A minibinder series against a bacterial large polyvalent protein-associated domain-containing protein

The target sequence, which may be one domain of the protein: MNGMNKTEGMTVEEVMRRDKRFRYMLLARLQSDCEYYLGFGNRSTGRLWAGDEARQIEWMTRLYDGFPEDEKPRWLTREEIAEYANRMLVDR

The starting binder, 90 residues long: NKELLKDMDENLDFMLEPPGPDPPPTKEDMEFFGRYAAEKTEAVFDNMVDDPEDKKIVKKYAKRILRVFKKAIKSGDYDVEKAIEEIKNQ

A model of the two together, with the target as the first chain:
């Protein structure tokens, strides 16, 4: 790896073709990045998997909404994604 | 369960590998990365497995993440990639 995140170039179509485990893992990574950004990361975008705030929130939303209701993660809610969006996009 | 452990190793990579070149982690970064990786690995995999024995394996893996990061912090070795490899090799 030459210092670039190899998964950064994936399309939503490619991700949605992956199994549930992969999609859960990516969603958890996206959430972790938001928590770092809002905490000790001091709003640095350097660790955001999607590259910037708006894309990060878009990816989280699309992945979350792509799960059927009985497969929604128990560790993340739509309300939490909205709160990340408010906190990250208001102070851009 | 070898397949579950392999899946959690892959998750660890997704959780902790940076998207690009970063400054060296601080002590606070290492504390965050260890705590959050452990919490999220446990939450995600507990959500995906139903067998109580598999849930125990998930919990043990989460504790392993914390131990490795605590050891790294105590020794001043702020190297996330090294911590990842150590976790996978236990």
């Amino acid at each position: 790896m030459n210092g670039m995140n190899k998964t950064e170039g994936m399309t939503v179509e490619e991700v949605m073709r992956r199994d549930k485990r992969f999609r859960y893992m990516l969603l958890a990574r996206l959430q972790s990045d938001c928590e770092y950004y809002l905490g000790f990361g001091n709003r640095s975008t350097g660790r955001l998997w999607a590259g910037d705030e708006a894309r990060q929130i878009e990816w989280m939303t699309r992945l979350y909404d792509g799960f059927p209701e009985d497969e929604k993660p128990r560790w993340l809610t739509r309300e939490e994604i909205a709160e990340y969006a408010n906190r990250m996009l208001v102070d851009r | 369960n070898k397949e579950l452990l392999k899946d959690m190793d892959e998750n660890l990579d997704f959780m902790l590998e940076p998207p690009g070149p970063d400054p060296p982690p601080t002590k606070e970064d290492m504390e965050f990365f260890g705590r959050y990786a452990a919490e999220k690995t446990e939450a995600v995999f507990d959500n995906m497995v139903d067998d109580p024995e598999d849930k125990k394996i998930v919990k043990k893996y989460a504790k392993r993440i914390l131990r490795v990061f605590k050891k790294a912090i105590k020794s001043g070795d702020y190297d996330v990639e090294k911590a990842i490899e150590e976790i996978k090799n236990q």

The site centres on a helical stretch of the target, from Arg21 to Tyr36, flanked by loops carrying Phe40 and Arg47 toward one end and Arg74 and Trp75 toward the other. The binder covers it with its first two helices and the loop between them. All structures and outcomes here are a prediction model's expectations, and real binding may differ. Each design is built on and compared with the best so far, the template.

E17W and P18E in the binder's connecting loop, with V44F in helix 2, rank far worse than the start. Originally, Glu17 makes a backbone hydrogen bond to target Arg29, Pro18 only grazes the surface, and Val44 sits against target Tyr24 and Trp75. The variant cannot be placed reliably, so its contacts are unknown. Phenylalanine may crowd the two aromatic rings, but the loop substitutions could equally be responsible.

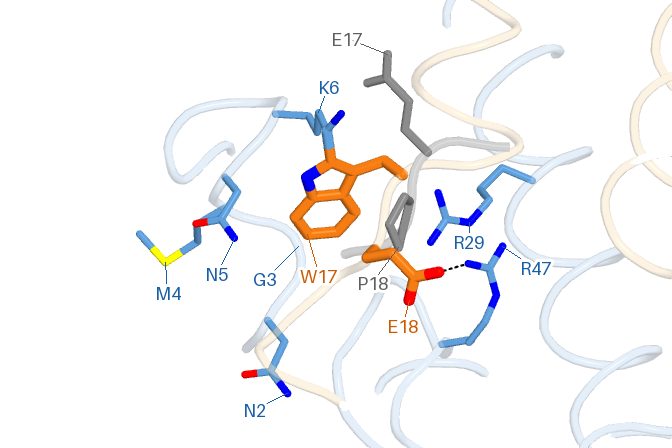
E17W and P18E near target Asn5, Arg29 and Arg47, with old side chains gray, new ones orange and target residues blue. These views use one predicted model apiece and draw its polar contacts as dashes; a bond that most other predictions lack is treated as absent in the text.

F33T with N47I, both in helix 2, ranks worse, so the start remains the template. Threonine gives up Phe33's packing against target Tyr36 and Arg47. Isoleucine still touches target Tyr24 and Arg74, but cannot make Asn47's hydrogen bonds to the target's Tyr24, Trp75 and Arg74 backbone. Either loss could explain the drop.

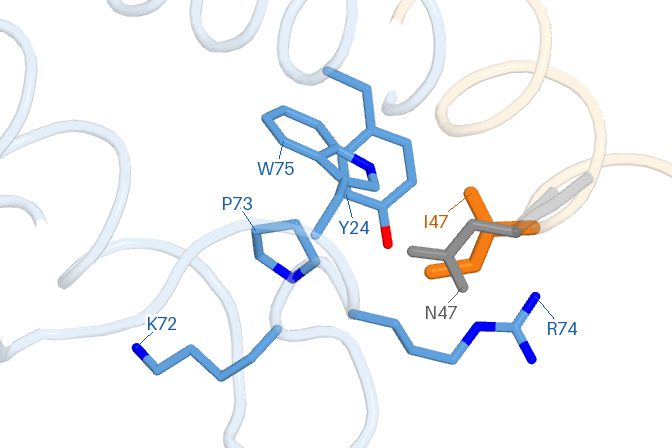
N47I among target Tyr24, Arg74 and Trp75.

With D22V alone, predicted affinity is higher, and this design becomes the template. Asp22 in the connecting loop forms a salt bridge with target Arg47, whereas valine only brushes target Gly46 and Arg47. The contacts do not explain the gain, though an exposed ion pair may scarcely repay the cost of shedding water.

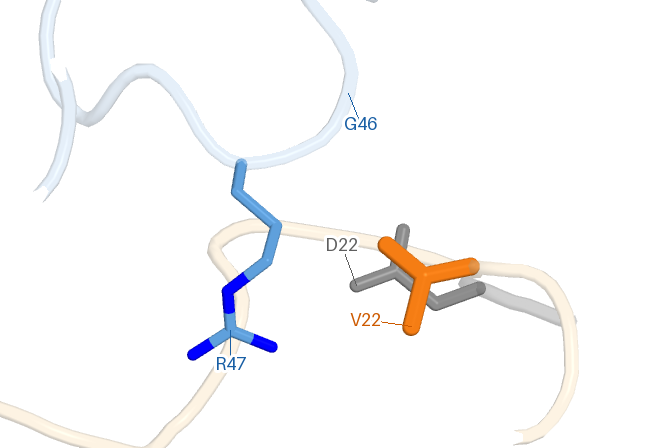
D22V beside target Gly46 and Arg47.

F14L and M48L together rank better and are carried forward. In helix 1, Leu14 keeps the contacts with target Met25 and Leu26 and the backbone hydrogen bond to target Arg29, while trading target Phe22 for Thr7. Just past helix 2, Leu48 lies against target Arg21 and Tyr24, as methionine does, and also reaches target Lys20. Compact leucine may fit better at either position, but the two effects cannot be separated.

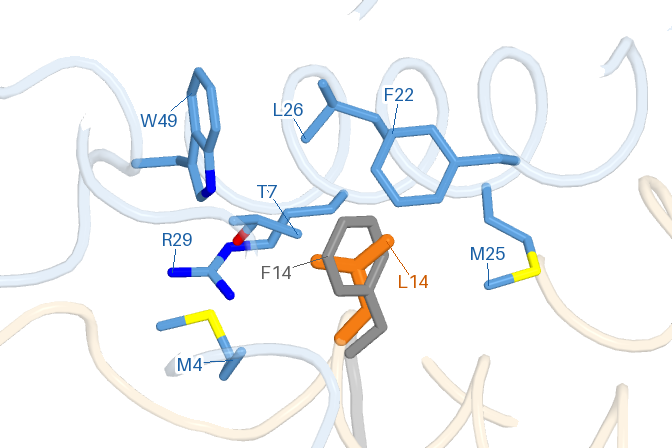
F14L with target Thr7, Phe22, Met25 and Leu26.

E17K leaves the ranking about level, and the template keeps glutamate. Lysine adds a contact with target Gly3 and preserves the hydrogen bond to target Arg29. That bond comes from the binder's backbone, which probably explains why reversing the charge matters so little.

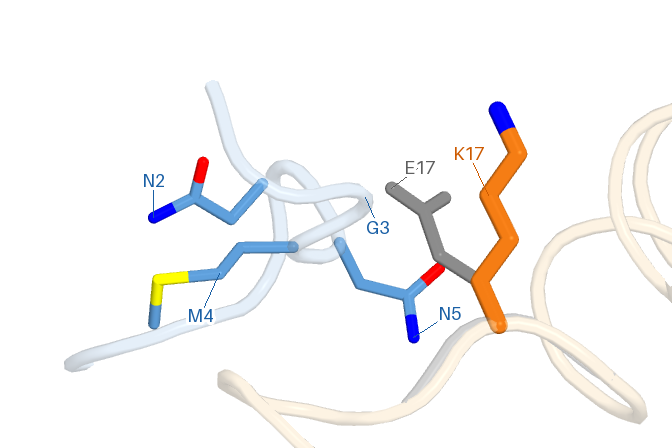
E17K near target Asn2, Gly3, Met4 and Asn5.

Combining E28K, Y36S and N47Q in helix 2 gives higher predicted affinity, and all three enter the template. Lys28 rests on target Phe40 much as glutamate does. Ser36 replaces a bulky ring lying over target Ser32 and Glu35 with a hydrogen bond to that serine, while the binder's Lys40 exchanges its hydrogen bond to target Gln31 for a salt bridge with target Glu35. Gln47, one methylene longer than asparagine, keeps the existing hydrogen bonds and adds one to the backbone of target Lys72. Better polar pairing is a plausible cause, though no single substitution can take the credit.

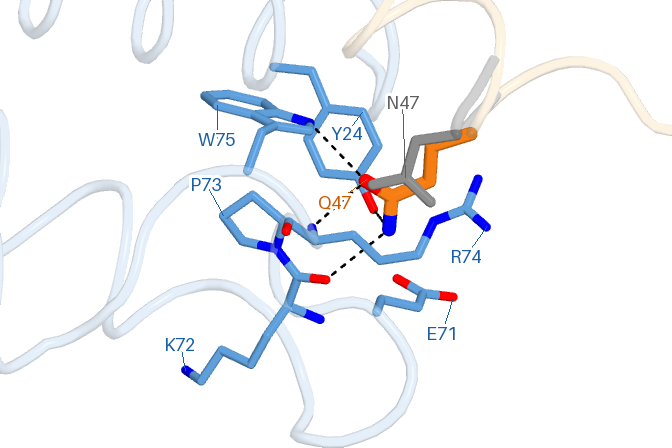
N47Q with target Tyr24 and the loop from Glu71 to Trp75.

M15E with F32W ranks about the same and is not retained. Met15 in helix 1 lies against target Ala28 and Arg29, whereas glutamate hydrogen bonds to target Ser32. In helix 2, Trp32 covers the same target residues as phenylalanine: Glu35, Tyr36 and Phe40. The larger ring seems to fit without finding anything new.

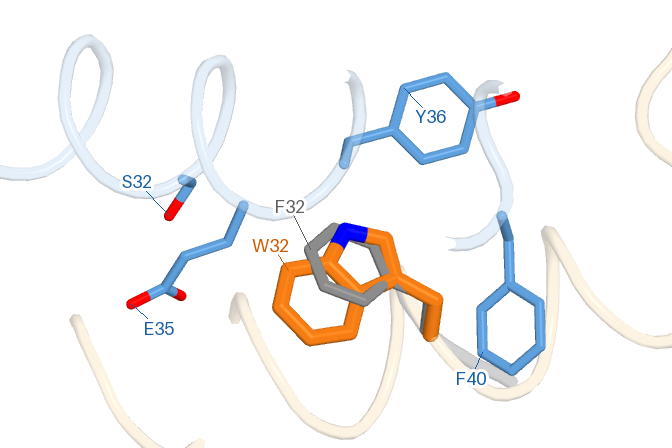
F32W against target Glu35, Tyr36 and Phe40.

Predicted affinity hardly moves with D13G and K28D, so the template stands. Asp13 in helix 1 has no steady partner, while Gly13 makes a backbone hydrogen bond to target Asn5. Position 28 touches target Phe40 as glutamate, lysine or aspartate, suggesting that this contact depends little on charge.

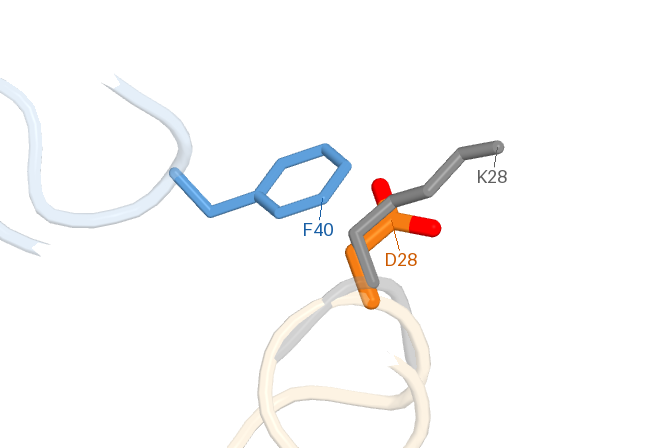
K28D beside target Phe40.

P19M plus A43W also ranks level with the template and is set aside. Pro19 in the loop nestles against target Gly46, Arg47 and Trp49, and methionine keeps only the last of these while reaching target Asn5 and Glu8. Position 43 in helix 2 meets target Trp75 as either alanine or tryptophan, so the added bulk gains no new partner.

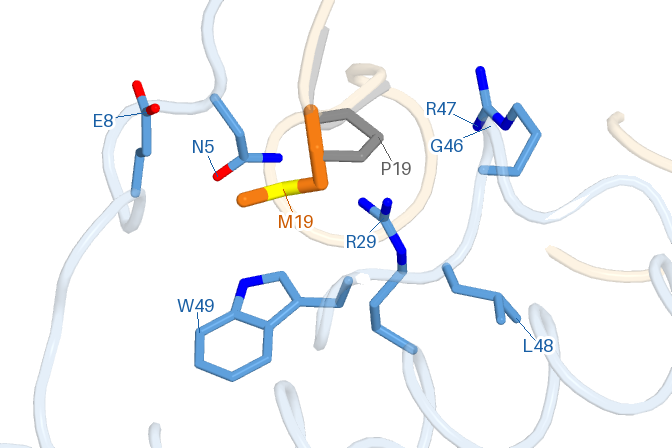
P19M among target Asn5, Glu8, Gly46, Arg47 and Trp49.

D7S and Q47E leave predicted affinity essentially unchanged, and neither is kept. In helix 1, serine turns Asp7's salt bridge with target Arg21 into a hydrogen bond. Glu47 holds most of glutamine's network, losing the bond to the target's Lys72 backbone but gaining a salt bridge with target Arg74. These exchanges may roughly balance.

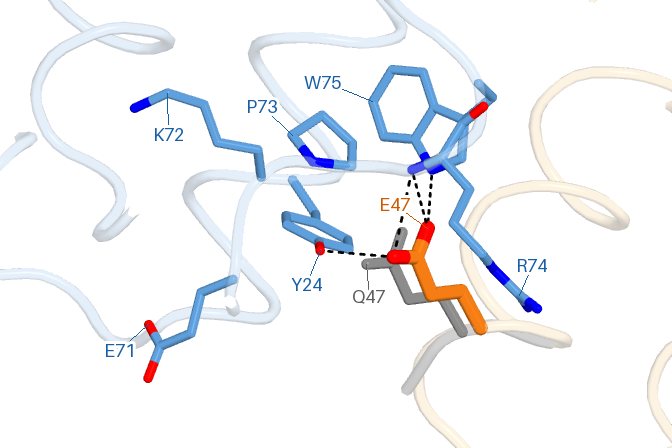
Q47E with target Tyr24, Lys72, Arg74 and Trp75.

The single substitution D46E ranks no better or worse, and aspartate stays. Asp46 in helix 2 only skims target Arg74, and glutamate finds no lasting contact, as one might expect at the rim of an interface.

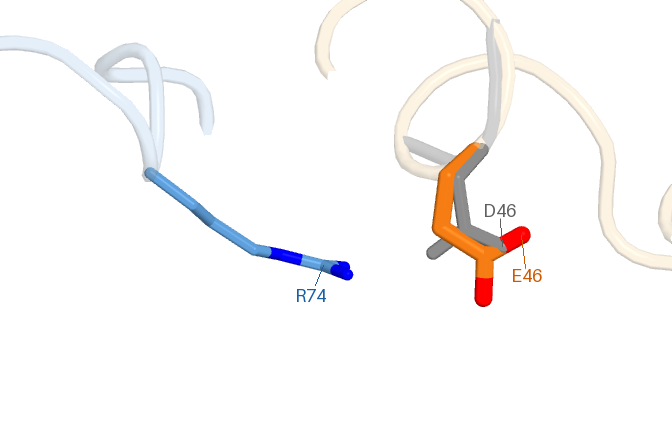
D46E near target Arg74.

D7A makes no appreciable difference to predicted affinity and is not adopted. Alanine still touches target Arg21 but cannot form the salt bridge. As the only substitution, it suggests that this bridge is dispensable, perhaps because the binder's Glu10 pairs with the same arginine.

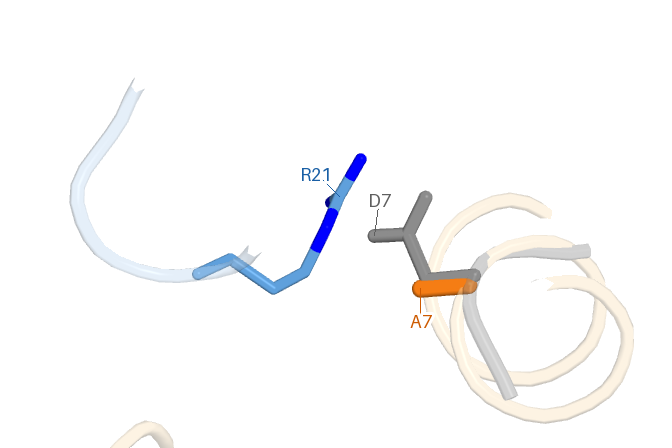
D7A beside target Arg21.

With E10S, F32R and K40H, predicted affinity is lower, and the template is unchanged. Ser10 in helix 1 loses the salt bridge to target Arg21 and most of the contact with target Met25. Arg32 hydrogen bonds to the backbone of target Ser32 but leaves the rings of target Tyr36 and Phe40. His40 in helix 2 keeps target Ala28, losing lysine's contact with target Gln31 and its bridge to target Glu35. Aromatic packing and charge pairing go together here, and either may account for the decline.

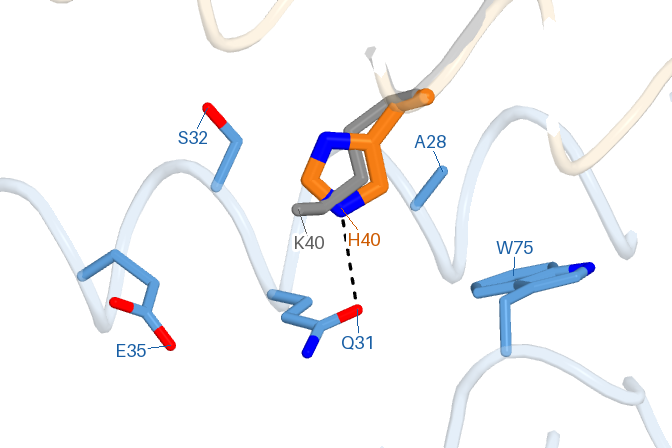
K40H near target Ala28, Gln31 and Glu35.

The design carrying E17Y, P19N and K40Y ranks alongside the template without replacing it. Tyr17 spreads over the target's N-terminal residues while keeping the backbone bond to target Arg29. Asn19 gives up target Gly46 and Arg47 but hydrogen bonds to the backbone of target Trp49. Tyr40 swaps lysine's salt bridge for a hydrogen bond to target Gln31 and wider packing, while Gln47 loses its bond to target Trp75. The new contacts may simply offset those lost.

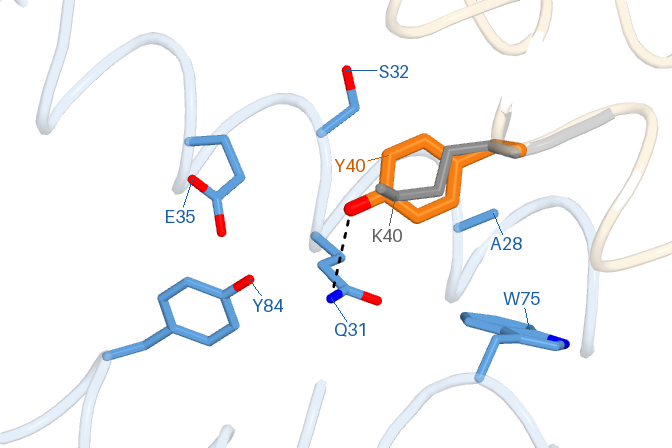
K40Y among target Ala28, Gln31, Ser32, Glu35 and Trp75.

A43I, F45A and L48P, around the end of helix 2, rank worse and are dropped. Ile43 still meets target Trp75. Ala45, however, largely vacates phenylalanine's place against target Arg21 and Met25, and Pro48 keeps target Tyr24 but loses target Lys20 and Arg21. The salt bridges from the binder's Glu10 and Lys40 also disappear. Lost hydrophobic cover seems the likeliest cause, and proline may distort the backbone as well.

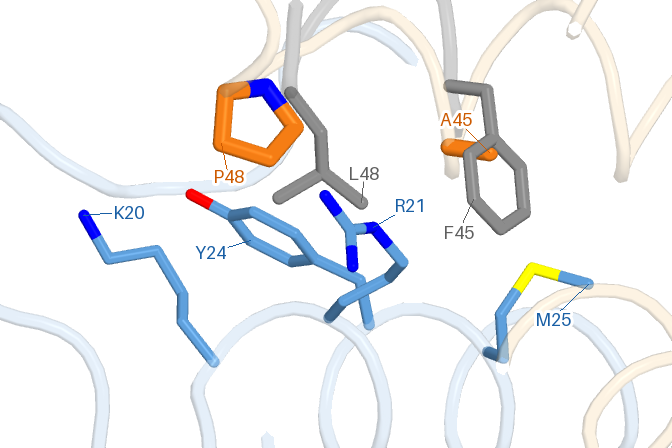
L48P and F45A with target Lys20, Arg21, Tyr24 and Met25.

For E17M, P19T and F33W, predicted affinity is about the same, and the template holds. Met17 adds contacts with target Gly3, Met4 and Asn5, and Thr19 shifts from target Gly46 and Arg47 toward Asn5 and Glu8. Trp33 retains phenylalanine's partners, target Tyr36 and Arg47. Again, more contact with the target's N-terminus brings no evident benefit, possibly because that segment is flexible.

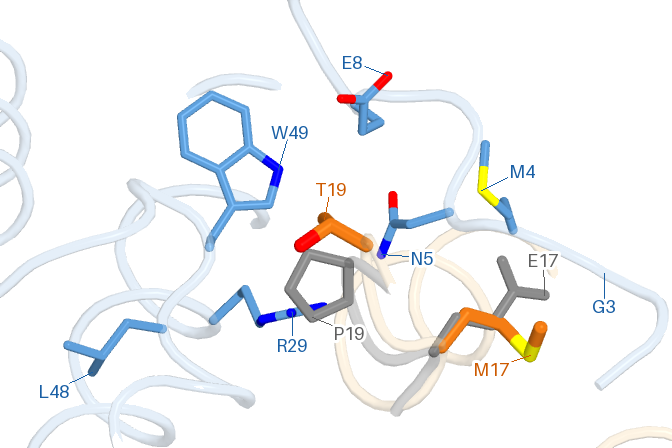
P19T and E17M near target Gly3, Met4, Asn5, Glu8 and Trp49.

The best design overall carries F14L, D22V, E28K, Y36S, N47Q and M48L. It ranks far better than the start, and its interface is predicted with confidence.

Its sequence: NKELLKDMDENLDLMLEPPGPVPPPTKKDMEFFGRSAAEKTEAVFDQLVDDPEDKKIVKKYAKRILRVFKKAIKSGDYDVEKAIEEIKNQ

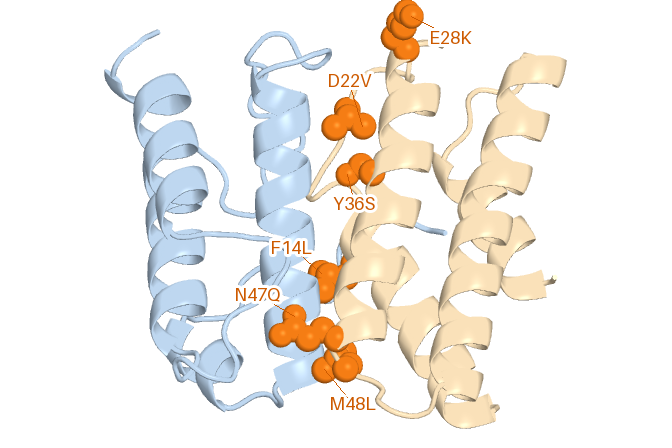
The final complex, with the target pale blue, the binder pale orange and side chains that differ from the start as orange spheres.

The predictions favor hydrophobic cover along the target's helix, with binder Leu14 on target Met25 and Leu26, and binder Val44, Phe45 and Leu48 around target Arg21, Tyr24 and Met25. They also favor aromatic rings at binder positions 32 and 33, beside target Tyr36. Binder position 47 appears to want a polar side chain, such as glutamine, that can hydrogen bond to target Tyr24 and the loop around target Arg74. The best design also pairs a small serine at 36 with target Ser32, and valine is preferred to aspartate at 22.

Binder positions 7, 19, 28, 43 and 46 look tolerant, as does 17 while its backbone bond to target Arg29 survives. Extra bulk or reach toward the target's N-terminus earns little. The changes to avoid, each seen only in combination, are removing the rings at 32, 33 or 45, a nonpolar residue at 47, proline at 48, losing the salt bridges from 10 and 40 together, and enlarging Val44 while altering 17 and 18.